# Reading substitutions at a minibinder's interface with 6-phosphogluconolactonase

The target is 6-phosphogluconolactonase from Alphaproteobacteria, possibly a single domain of it: MNVVNLISDKLKESINKFGTASLVLPGGSSPIKIFKDLSQIELAWSKVQITLVDDRLVDPQNENSNQKLLSEYFFINKAKNANFFPLSEDLIFNKKFKSPFDVTLIGMGEDGHFASLFPGMIGDKEGYSIDANHKIFKTSPQGNPFLPRITMNLSLIMSSELIILLVKGKAKQNILELAKNDETYPIHYLLKNKHKNFIIEKINE

The starting design is a 76-residue minibinder: QPVYVSDFTRELFTDADREEIVRLLKARDRAGAIAAAKRAEAANGDEKKRRFIRRIIELLEAGVGNFDDQLLYSLQ

The site consists mostly of target loops. The binder's N-terminal loop runs alongside target F137 to S140, and its helix 1 lies by target G120 to G123. Helix 4 faces target D111 and E183 to Y185, while the following loop and helix 5 reach target E110 and S140 to F146.

All structures and binding changes here come from a computational model; none is measured. Each variant is built on the running best and compared with it.

## Helices 1 and 4

If L59→P goes ahead, the running best is predicted to remain by far the better binder. In helix 4, binder L59 rests against target D111 and P119, whereas proline finds no steady partner. Binder V64 also loses target E110 and D111, and new hydrogen bonds elsewhere do not compensate. Proline lacks the backbone NH that a helix needs, so distortion is a likely cause.

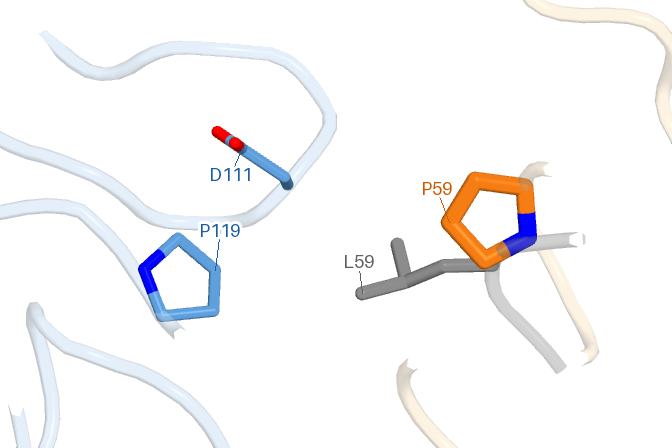
L59→P beside target D111 and P119, with the old side chain gray, the new one orange and target residues blue. Each close-up shows one of several predicted models, with close polar atoms joined by dashes; the text follows the consensus of the predictions, so the two can differ.

In the variant with F8→P, R55→H and E58→V, the binder's predicted hold is much weaker. Beforehand, binder F8 touches target G123, R55 lies against target T184 and Y185, and E58 grazes that tyrosine. The variant cannot be placed reliably on the target. Proline in helix 1 and the loss of arginine's reach are both plausible causes, but the substitutions cannot be separated.

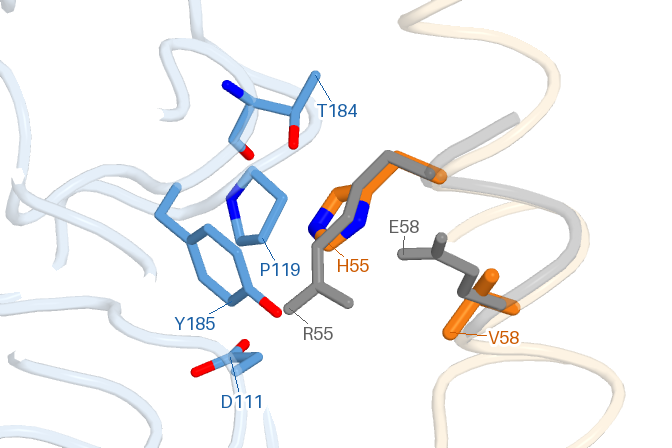
R55→H and E58→V with target D111, P119, T184 and Y185.

In the presence of D7→A, modelled binding appears enhanced, and the substitution is carried forward. Neither residue at this helix 1 position makes a lasting target contact, and the N-terminal loop even loses contacts with target K138 and T139, so contacts do not explain the gain. Alanine may simply suit the helix better.

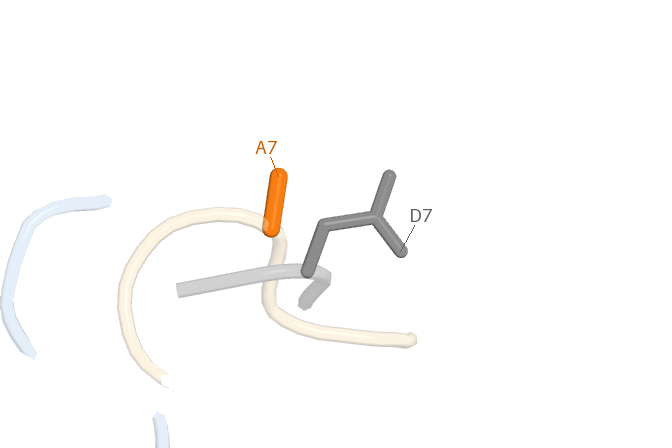
D7→A, with no target residue near enough to be drawn.

The F52→H variant is set against the running best, and its computed binding is inferior. Both rings sit against target I122, E183 and T184 from helix 4. Histidine is smaller and more polar, and may cover the isoleucine less well in this setting, but the unchanged partners offer no firm explanation.

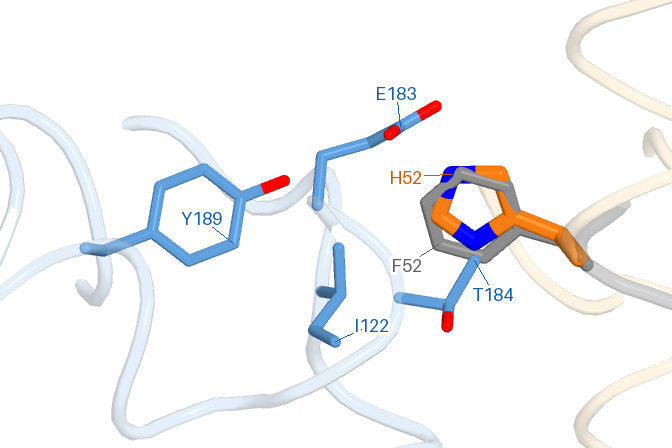
F52→H among target I122, E183, T184 and Y189.

## The N-terminal loop and the target strand

If Y4→K goes ahead, the running best is expected to be roughly matched, and tyrosine stays. Binder Y4 lies against target M121, D124, F137 and T139, with hydrogen bonds to target D124 and S140. Lysine only brushes target S140 and Q142. The contacts do not explain why so much can be lost at no clear cost.

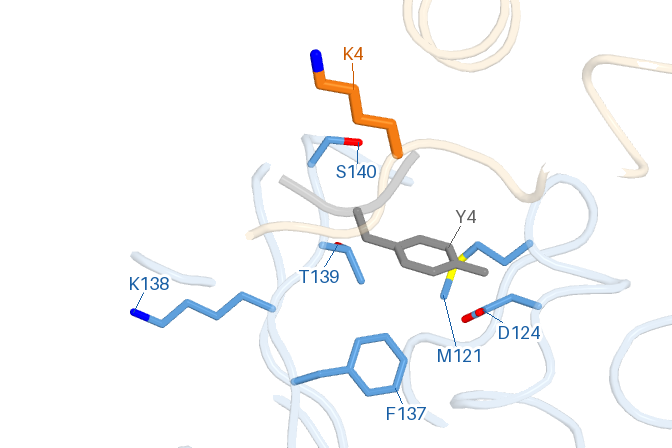
Y4→K near target M121, D124 and F137 to S140.

With V3→L, D15→E and S74→E, the binder's predicted hold is stronger, and all three join the running best. Binder V3 touches only target S140, while the longer leucine spans K138 to S140. Binder Y4 regains its backbone hydrogen bond with target K138, although T9 loses its bond to target G120. Binder position 15 still has no steady contact, and 74 still skims G120. Leucine may steady the pairing with the target strand, but its contribution is not isolated.

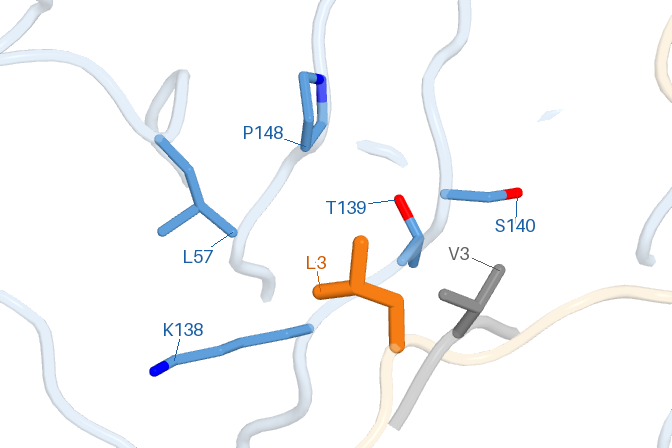
V3→L with target L57, K138, T139, S140 and P148.

In the presence of Y4→K and V64→N, computed binding appears greatly diminished. This time lysine keeps the backbone pairing and forms salt bridges with target D124 and E126, though it loses target M121 and T139. Asparagine gives up valine's contact with target E110 and D111, and nearby binder N66 loses target G143 and F146. Attractive new charge pairs do not guarantee a better interface overall.

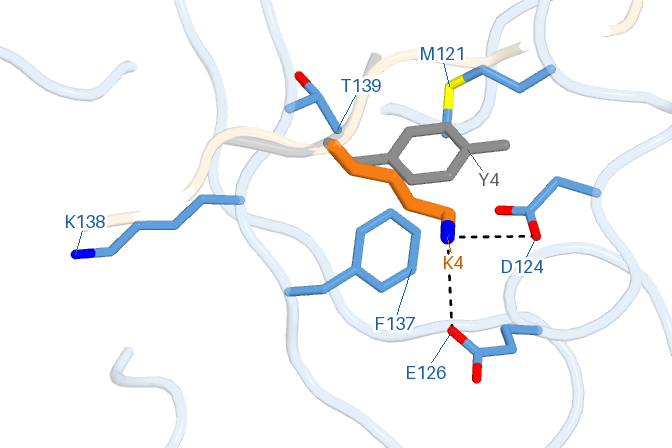
Y4→K beside target M121, D124, E126 and F137 to T139.

Y4→K alone is now set against the updated running best, and its predicted binding is inferior. Of tyrosine's contacts, only a backbone hydrogen bond to target S140 survives, while binder Q70 gains a bond to target Q142. The aromatic ring probably fits the surface by target M121 and F137 better than a flexible, charged chain, although the earlier tie suggests that this advantage depends on the surrounding sequence.

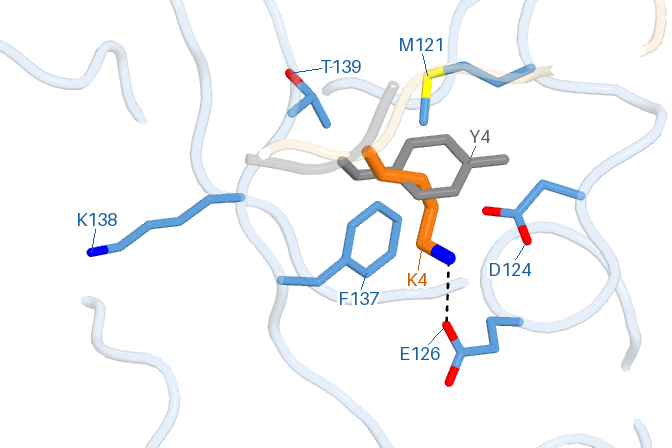
Y4→K with target M121, D124, E126, F137, K138 and T139.

## Around target G120 and Y185

If R51→S, R55→Y and V64→N go ahead, the running best is expected to bind far better than the variant. Binder R51 forms a salt bridge with target E183, R55 lines target T184 and Y185, and V64 meets target E110 and D111. After the change, no dependable bound arrangement emerges. Removing positive charge opposite an acidic surface may contribute, as may losing valine's packing.

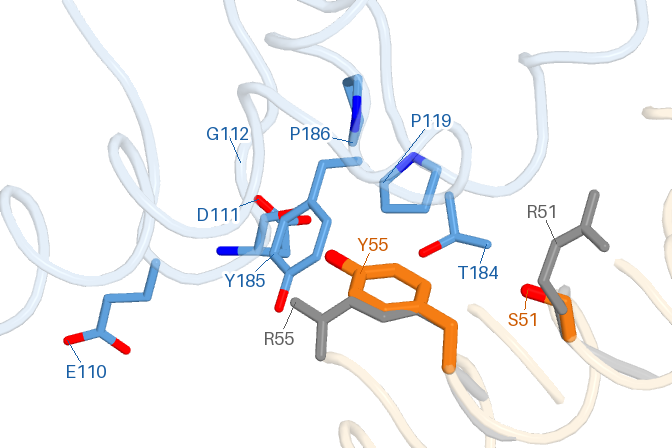
R55→Y and R51→S, overlaid on the earlier design's pose, near target E110, D111, P119, T184 and Y185.

In the S6→Y variant, the modelled hold on the target is much weaker. Binder S6, in the N-terminal loop, hydrogen-bonds to the backbone of target G120 and touches M121. Tyrosine touches both but loses the bond, and binder L3 comes away from target K138 to S140. The bulky ring seems to displace the loop from a spot that suits a small hydrogen-bonding residue.

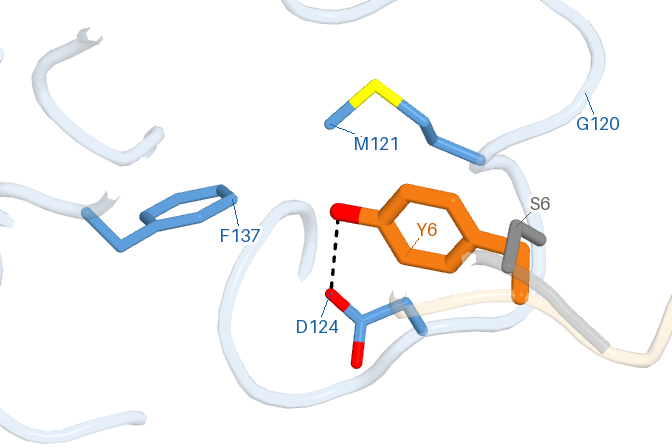
S6→Y beside target G120, M121, D124 and F137.

In the presence of R55→T and L59→Y, predicted binding appears sharply diminished. The original residues lie a turn apart on helix 4, with R55 against target T184 and Y185 and L59 against target D111. The variant's position on the target is uncertain. Threonine may be too short and tyrosine too large, but neither is tested alone.

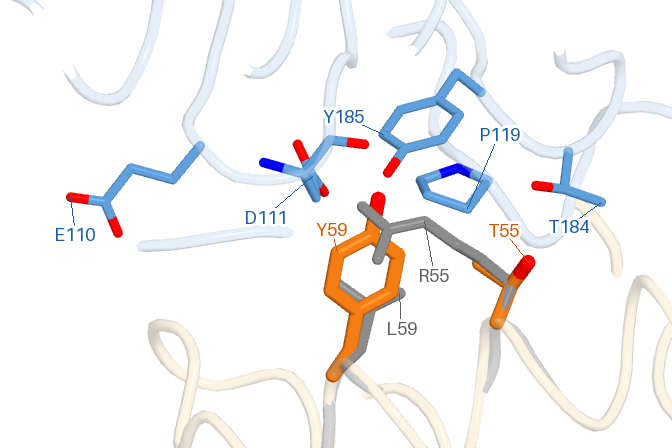
L59→Y and R55→T, overlaid on the earlier design's pose, with target E110, D111, P119, T184 and Y185.

## The target loop from Q142 to F146

The variant with Q1→N, V64→H and Q70→S is set against the running best, and its computed binding is inferior. Binder N1 and H64 add hydrogen bonds to target E89 and E110 respectively, which their predecessors only touch. In helix 5, however, Q70 lies along target Q142 and F146 and bonds to the G143 backbone, and serine scarcely reaches them. That lost reach may outweigh the new bonds.

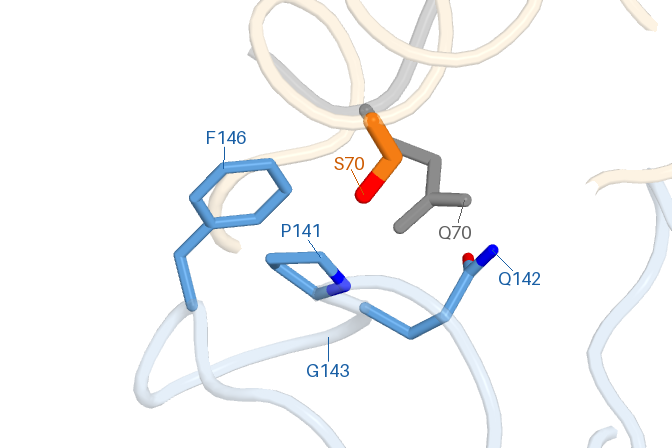
Q70→S facing target P141, Q142, G143 and F146.

If L59→V, N66→L and E74→L go ahead, the running best is predicted to stay far ahead. Binder L59 touches target D111, E74 skims target G120, and N66 hydrogen-bonds to target N144 and the G143 backbone. No trustworthy complex is obtained for the variant. A leucine side chain cannot supply asparagine's bonds, and valine suits helices less well than leucine, so there is more than one possible cause.

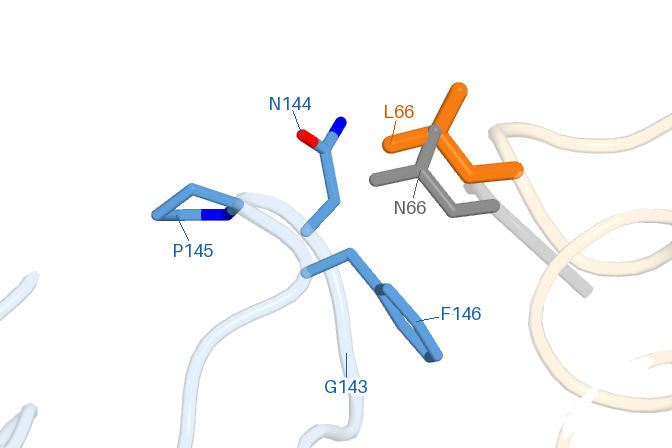
N66→L beside target G143, N144, P145 and F146.

With F52→H and G65→A, the binder's computed hold is stronger, and both are carried forward. In the loop after helix 4, alanine's methyl group settles against target N144, which glycine hardly reaches. Histidine keeps target I122 and T184 but loses E183. Elsewhere, binder L3 gains target P148, while V64 and N66 lose some packing. Since F52→H alone fares worse in an earlier background, alanine is the likelier source of the gain, though no variant isolates it.

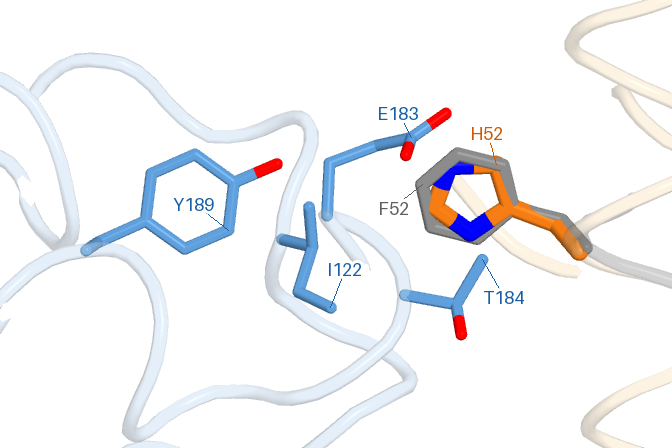
F52→H with target I122, E183, T184 and Y189.

## Helix 1 and its neighbouring loop

In the presence of F8→Q, modelled binding appears essentially unaffected, so phenylalanine stays. Binder F8 lies over target G120 and G123, whereas glutamine meets I122 and G123 and hydrogen-bonds to target D124. The polar contact may roughly repay the loss of the ring.

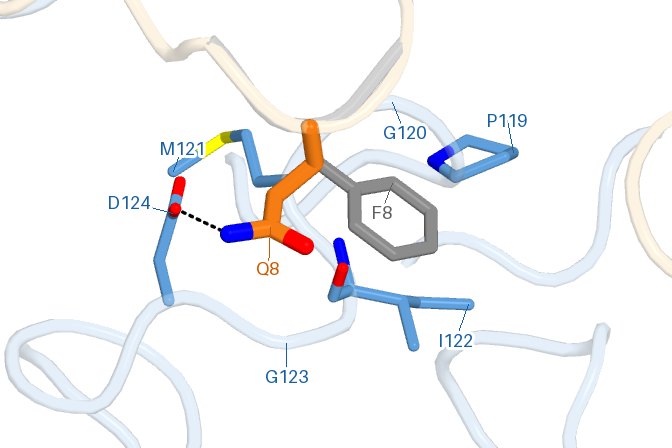
F8→Q alongside target P119 to D124.

The variant with L3→V, T9→M and D69→N is set against the running best, and its predicted binding is far inferior. Valine keeps target T139 and S140 but loses K138 and P148. Methionine makes fuller contact with target G120 than threonine does, and binder position 69 stays against target F146 while losing its charge. The result fits a preference for leucine at position 3, but these modest contact changes do not clearly account for its size.

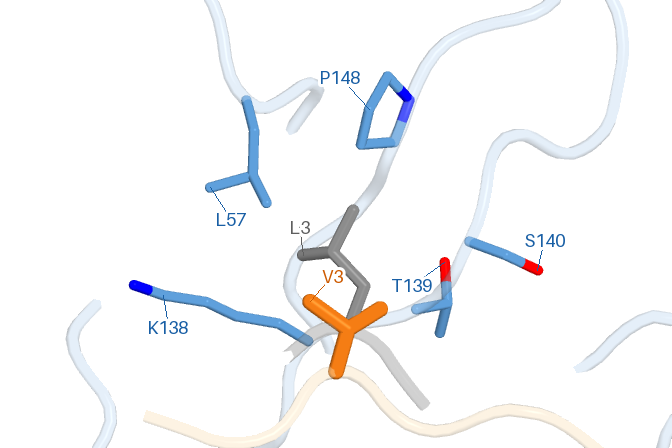
L3→V with target L57, K138, T139, S140 and P148.

## The whole interface

The best design overall carries V3→L, D7→A, D15→E, F52→H, G65→A and S74→E: QPLYVSAFTRELFTEADREEIVRLLKARDRAGAIAAAKRAEAANGDEKKRRHIRRIIELLEAGVANFDDQLLYELQ

It is predicted to bind far better than the starting design, and its interface is modelled with confidence.

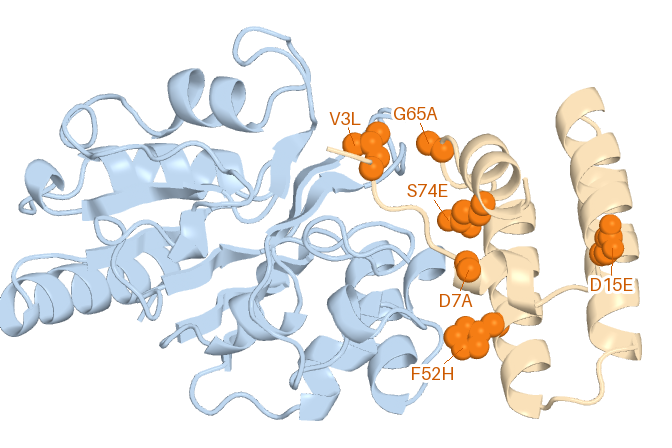
The final complex, with the target pale blue, the binder pale orange and side chains that differ from the start as orange spheres.

Along the target strand, the predictions favor a binder loop that preserves backbone pairing, with leucine at position 3, tyrosine at 4 and a small hydrogen-bonding residue at 6. In helix 1, alanine is preferred to aspartate at 7, and position 8 accepts phenylalanine or glutamine.

On helix 4, they favor keeping arginines at 51 and 55 opposite target E183 to Y185, and leucine at 59 against target D111. Histidine at 52 is supported only together with alanine at 65. Beyond that helix, they favor valine at 64 and amide side chains at 66 and 70 that reach the target G143 backbone. Most of these preferences rest on combined substitutions and are therefore tentative. Binder D69 and the untested Y73 complete the cover over target F146.

The predictions argue against proline in the interface helices, bulk at position 6, and giving up close packing simply to add a hydrogen bond or salt bridge.